A binder for this small secreted protein from Pseudonocardia has to cover a long, largely helical surface on which leucine, valine and aromatic side chains lie among polar and charged groups. The chemical problem is to bury the nonpolar patches without crowding them or stripping water from a charge that has no partner. All structures and binding effects described here come from prediction, and none from laboratory measurement.

Target sequence: MRTRNSICTFAVLAALAAGCGDAAASEDTVAWTNGVCGALSGFTRAASTGPQVDSANPAASVEGVRSYLGSTSEEVQRSLSALDAVGPSPVEGGDQYVARLEEALQSIRSGFESARAQLATVDTSNPAALATAFPTAVAPLQELQGLPDPTEGLRENDELRTAAEQAPACRDLRSTGTPTG

Starting binder sequence: DRDRDRDRRRREYKKRLKKMRKKAKDLQKKLVKLMNSPHSDPEEIVKKALELLLDVIEVNPEQISLMNAI

The binder is a 70-residue minibinder with two helices, the second making most of the contacts. Each candidate carries replacements in the incumbent, the best binder so far, and is compared with it.

## Candidate 1: V59R/L66W

In the second helix, V59 rests against target Q145, while L66 grazes target D149 and T151. The predicted binding outcome, relative to the starting design, is a loss. No reliable bound arrangement emerges. Either larger side chain could crowd the interface, but their effects cannot be separated.

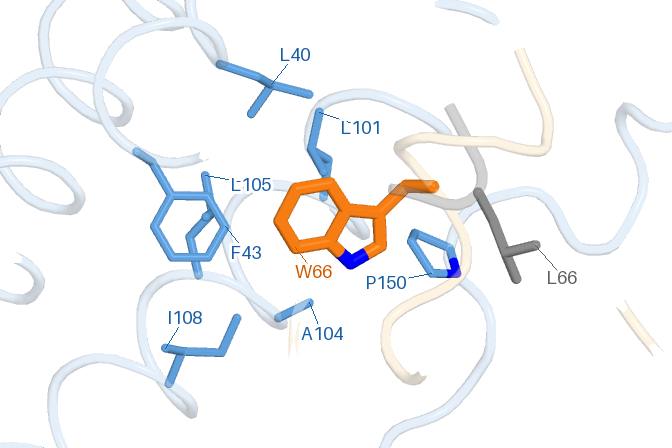
L66W is shown near target F43, L101, I108 and P150, with the old side chain gray, the new one orange and target residues blue. Each close-up shows one of several predicted models, with close polar atoms joined by dashes; a bond that most other predictions lack is treated as absent in the text.

## Candidate 2: A49S

A49, in the second helix, lies against target F134 and P135. Adding a hydroxyl here seems to help predicted binding, and A49S enters the incumbent. Serine keeps the same partners with no new hydrogen bond to the target, so the contacts leave the gain unexplained.

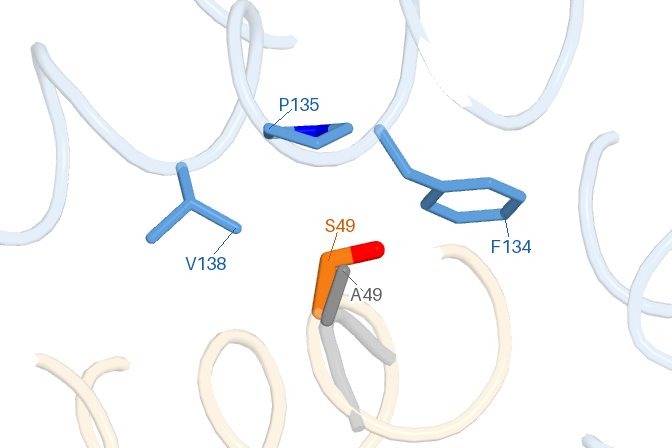
A49S is shown with target F134, P135 and V138.

## Candidate 3: I45V

I45 meets target A131 early in the second helix. It seems that valine here is unfavorable to predicted binding, and the incumbent stands. V45 still reaches A131, but binder N60 and I64 lose target I108 and L40, respectively. The shorter side chain may let the helix settle differently, loosening distant contacts.

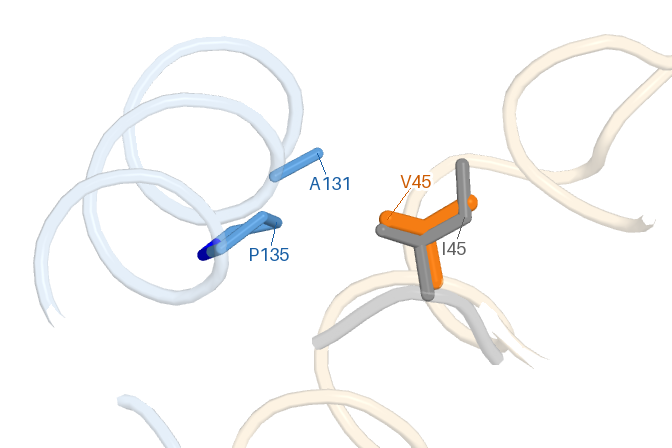
I45V is shown with target A131 and P135.

## Candidate 4: L50Y

L50, in the second helix, touches target P58 and F134. The computed outcome for L50Y is a gain in binding, and it is carried forward. Tyrosine retains both partners, extends to target D54, S55 and S61, and hydrogen-bonds to S61 and the D54 backbone. Its ring and hydroxyl probably suit this boundary between nonpolar surface and polar loop. Elsewhere, binder K14 gains a salt bridge to target D149.

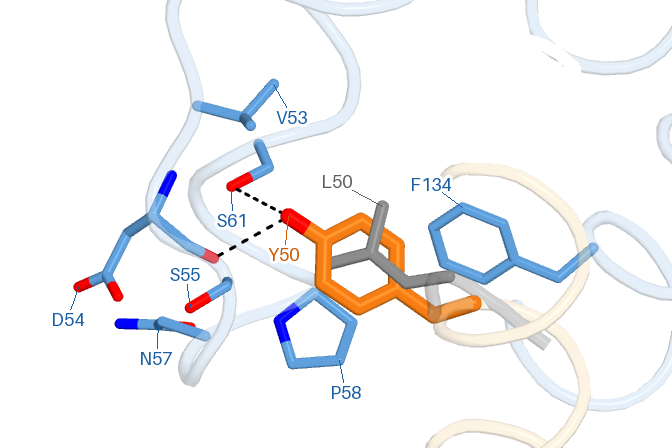
L50Y is shown with target D54, S55, P58, S61 and F134.

## Candidate 5: R2N/L53I/Q63I

R2, in the first helix, brushes target E165. In the second, L53 nestles among target V65, F134, V138 and L141, and Q63 contacts target L147 and hydrogen-bonds to the L144 backbone. The set seems to hurt predicted binding severely and is discarded. The model cannot place this binder with confidence. Isoleucine's earlier branch may fit poorly at 53, and at 63 it cannot make a side-chain hydrogen bond, but neither effect is isolated.

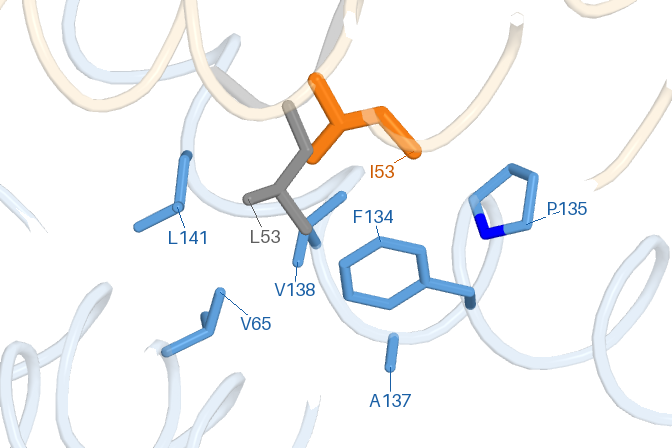
L53I is shown with target V65, F134, V138 and L141.

## Candidate 6: R21K/N68R

R21, in the first helix, leans on target Q145, while N68, near the C-terminus, has no persistent partner. Together the replacements appear favorable to predicted binding, and both join the incumbent. K21 hydrogen-bonds to the backbone of target Q145 and R68 to that of target G177, although the K14 salt bridge disappears. Long, flexible donors plausibly suit these backbone sites, and either could account for the gain.

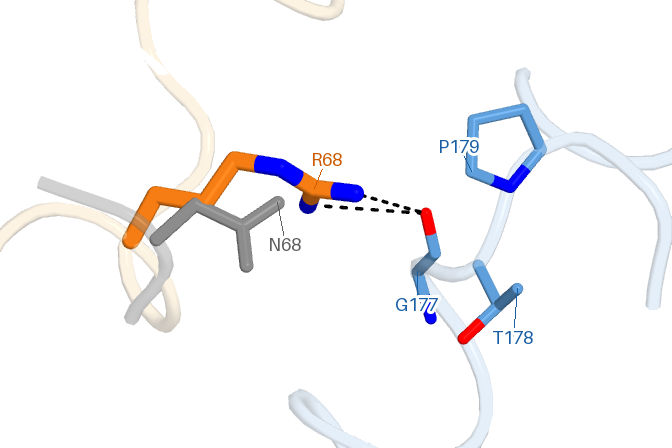
N68R is shown with target G177, T178 and P179.

## Candidate 7: V56A

V56, midway along the second helix, contacts target L141 and Q142. Against the incumbent, the predicted result for binding is a loss, so valine stays. Alanine keeps only L141. Binder L52 picks up target Q142, but this apparently does not make up for the missing bulk.

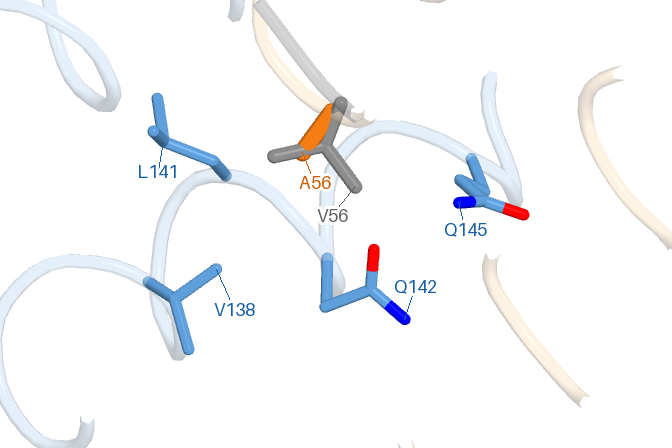
V56A is shown with target V138, L141, Q142 and Q145.

## Candidate 8: S49D

S49 sits against target F134 and P135. Aspartate seems to hurt modelled binding and is not kept. D49 loses F134, while binder M35 and I45 lose target P135 and A131, respectively. Since alanine and serine both fit, the likely difficulty is a larger, charged group against a nonpolar patch.

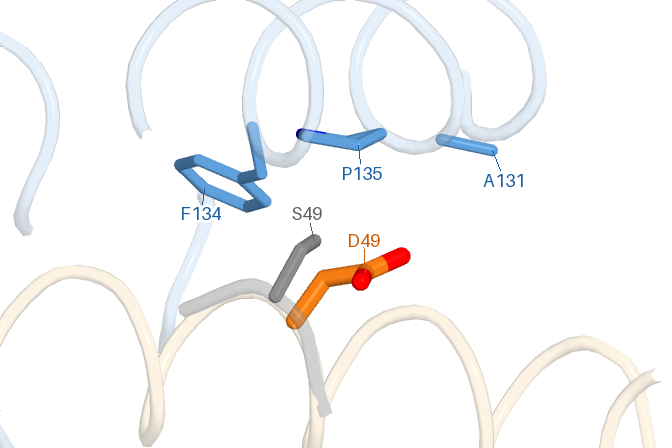
S49D is shown with target A131, F134 and P135.

## Candidate 9: A24Q/I57L

A24, in the first helix, skims target Q142 and Q145, and I57, in the second, contacts target P51 and Y68. The pair appears unfavorable to predicted binding, leaving the incumbent unchanged. Q24 makes only a glancing contact with Q145, while L57 trades P51 for target F112 and L141. Binder Q63 also loses target Q145. These shifts do not identify which replacement is responsible.

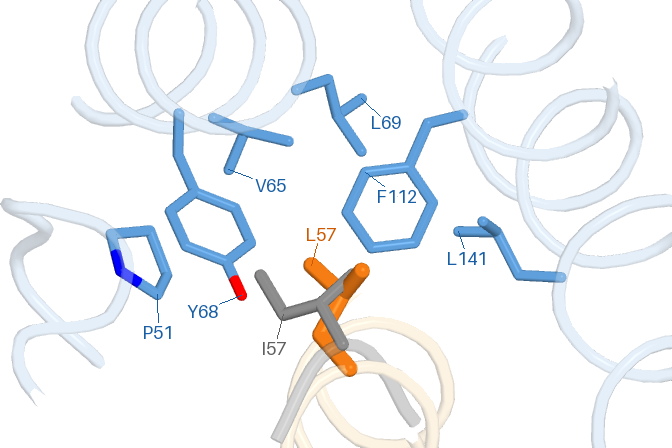
I57L is shown with target P51, Y68, F112 and L141.

## Candidate 10: Q28R/V46A/N60I

Q28, in the first helix, hydrogen-bonds to target Q142. In the second, V46 touches target P58, L130, A131 and F134, while N60 meets target F112 and L144 and hydrogen-bonds to the L141 backbone. The computed binding outcome is a gain, and all three are carried forward.

R28 only brushes Q142, A46 retains L130 and A131, and I60 keeps F112 and L144 without the hydrogen bond. Binder Y13, L31 and P42 gain target P179, P135 and A128, respectively. Isoleucine may suit its nonpolar neighbors better than asparagine, and alanine may allow a closer approach, but the gain belongs to the set.

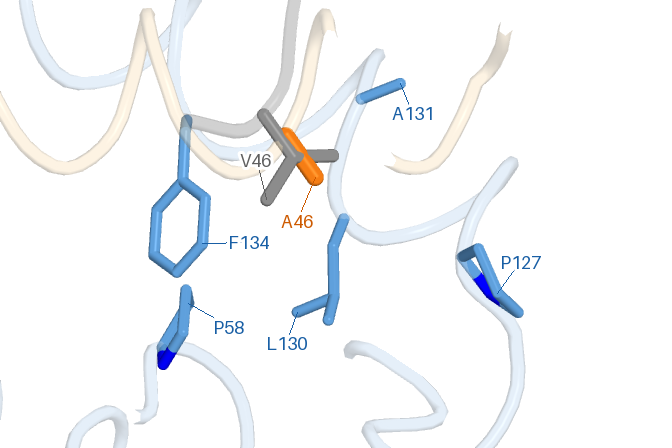
V46A is shown with target P58, L130, A131 and F134.

## Candidate 11: I70E

The terminal I70 lies against target Y97, L154 and L160. Glutamate seems to hurt predicted binding greatly, and isoleucine stays. No dependable complex is obtained. This hydrophobic cluster probably anchors the binder's end and offers little compensation for burying a carboxylate.

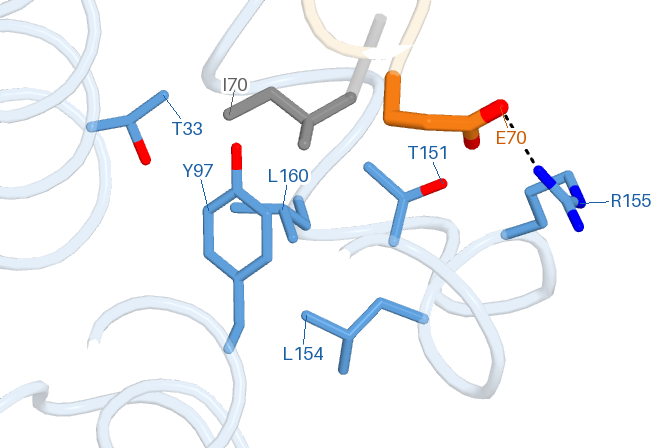
I70E is shown with target Y97, L154, R155 and L160.

## Candidate 12: D3R/R28Q

In the first helix, D3 forms a salt bridge with target R161 but lies near the like-charged target D158, and R28 grazes target Q142. The pair appears inconsequential for predicted binding and is not adopted. R3 has no lasting contact, while Q28 recovers its hydrogen bond to Q142. Unless the effects cancel, this suggests that Q28R contributes little to the gain in candidate 10.

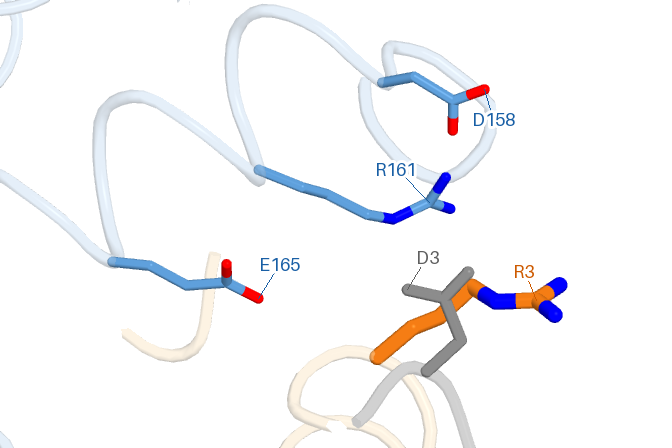
D3R is shown with target D158, R161 and E165.

## Candidate 13: R6I

R6, in the first helix, lies close to the similarly charged target R161. The predicted binding outcome is a wash, so the incumbent remains. I6 just reaches target R174, and binder R9 gains a hydrogen bond to that residue's backbone. The repulsion removed may be mild because water screens it.

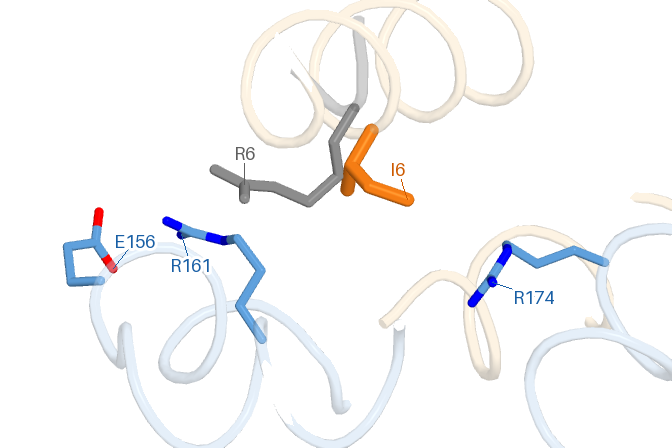
R6I is shown with target E156, R161 and R174.

## Candidate 14: I57L

I57 now contacts target P51, Y68 and L141. On its own, I57L seems neutral for modelled binding and is not retained. Leucine exchanges P51 for target F112, suggesting that either isomer can fill this space. That casts suspicion on A24Q in candidate 9, although the incumbent has changed in between.

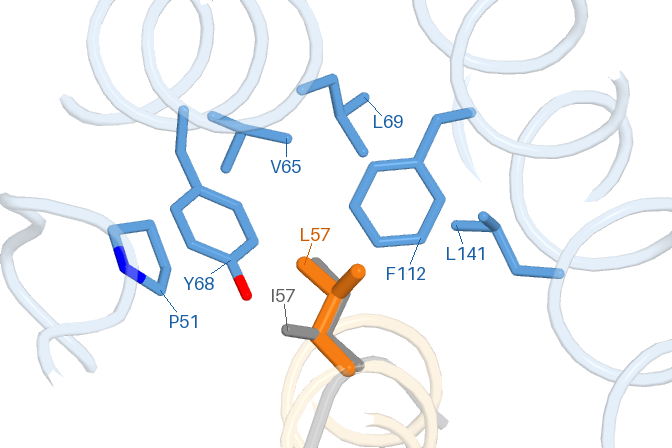
I57L is shown with target P51, Y68, F112 and L141.

## Candidate 15: K47M/P61V

In the second helix, K47 skims target P58, and P61 rests on target A47 and S48. The pair appears to matter little for predicted binding, and the incumbent holds. M47 settles against target A56 and P58, whereas V61 only brushes target A47, S48 and Y68. Closer contact at one position may offset looser contact at the other.

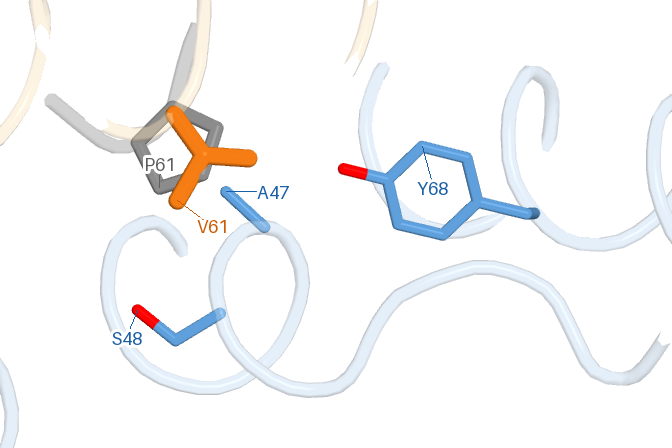
P61V is shown with target A47, S48 and Y68.

## Candidate 16: R2H/K21R/L53S

R2 has no stable partner, K21 hydrogen-bonds to the backbone of target Q145, and L53 contacts target F134, A137 and V138. The predicted outcome is a large loss of binding, and the set is dropped. No credible bound structure emerges. L53S is the leading suspect, since serine would leave a hydrophobic space underfilled and R21 is accommodated in earlier incumbents. However, both candidates that alter L53 also alter R2, so the attribution is uncertain.

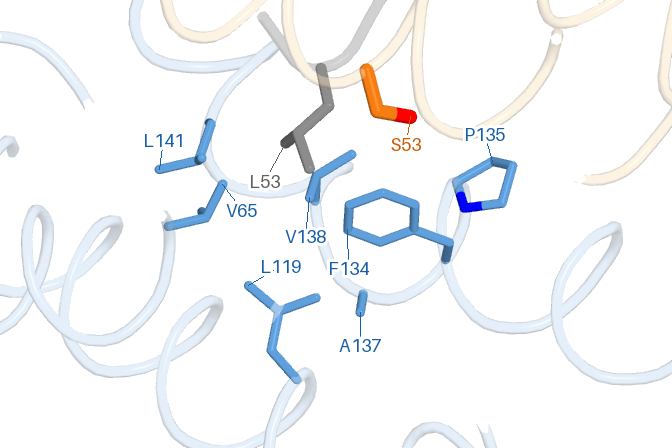
L53S is shown with target V65, F134, A137, V138 and L141.

## Candidate 17: P42D/V59A/Q63K

Along the second helix, P42 touches target P127 and A128, V59 meets target Q145, and Q63 hydrogen-bonds to the backbone of target L144. The set seems neutral for computed binding and is not adopted. D42 adds target A131, A59 nearly loses Q145, and K63 bonds instead to the backbones of target Q145 and L147. Binder K21 loses its own bond to Q145, so the changes may amount to an even exchange.

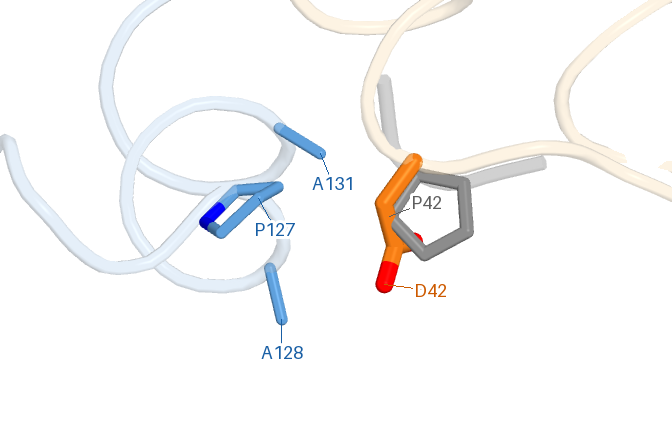
P42D is shown with target P127, A128 and A131.

## Candidate 18: S65E

S65, late in the second helix, grazes target G177. Glutamate appears inconsequential for predicted binding, and serine stays. E65 hydrogen-bonds to the backbone of target T178, while binder Y13 loses target P179. A bond at the edge of the site may add little over one to water.

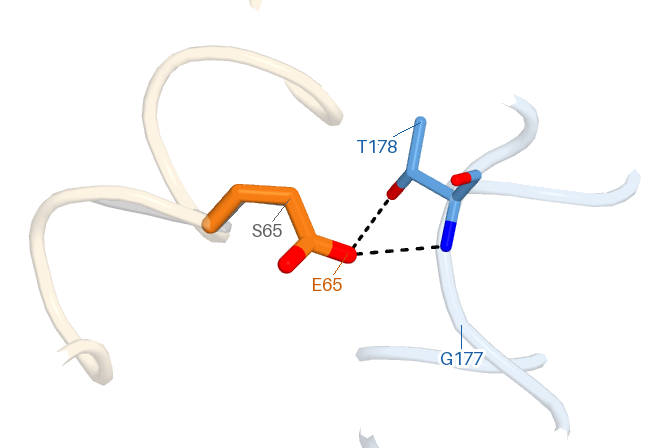
S65E is shown with target G177 and T178.

## The final incumbent

Candidate 10 is the best design overall, carrying R21K/Q28R/V46A/A49S/L50Y/N60I/N68R. Its predicted binding is far better than that of the start, and its interface is modelled with confidence.

Final binder sequence: DRDRDRDRRRREYKKRLKKMKKKAKDLRKKLVKLMNSPHSDPEEIAKKSYELLLDVIEVIPEQISLMRAI

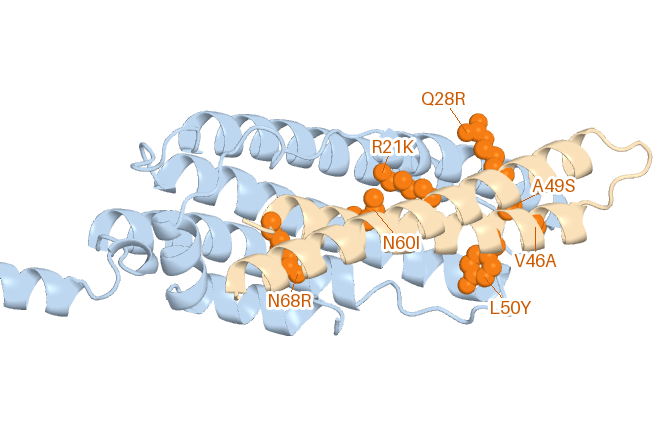
The final complex is shown with the target pale blue, the binder pale orange and side chains that differ from the start as orange spheres.

## What the target asks of a binder

The predictions favor a continuous, mostly hydrophobic face along the binder's second helix, ending in I70 against target Y97, L154 and L160. Single replacements support isoleucine at 45 and 70 and valine at 56, while 57 accepts isoleucine or leucine. Position 49 favors a small, uncharged residue, with serine the best tried. Position 50 favors tyrosine, which covers target P58 and F134 while hydrogen-bonding to target S61 and the D54 backbone.

Evidence from combined replacements is less specific, but is consistent with leucine at 53, alanine at 46, isoleucine at 60, and long hydrogen-bond donors at 21 and 68. The predictions argue against carboxylates at 49 and 70 and against trimming 45 or 56, and more tentatively against disturbing L53 or enlarging 59 and 66 together. Charge adjustments at 3, 6 and 65 offer little predicted benefit.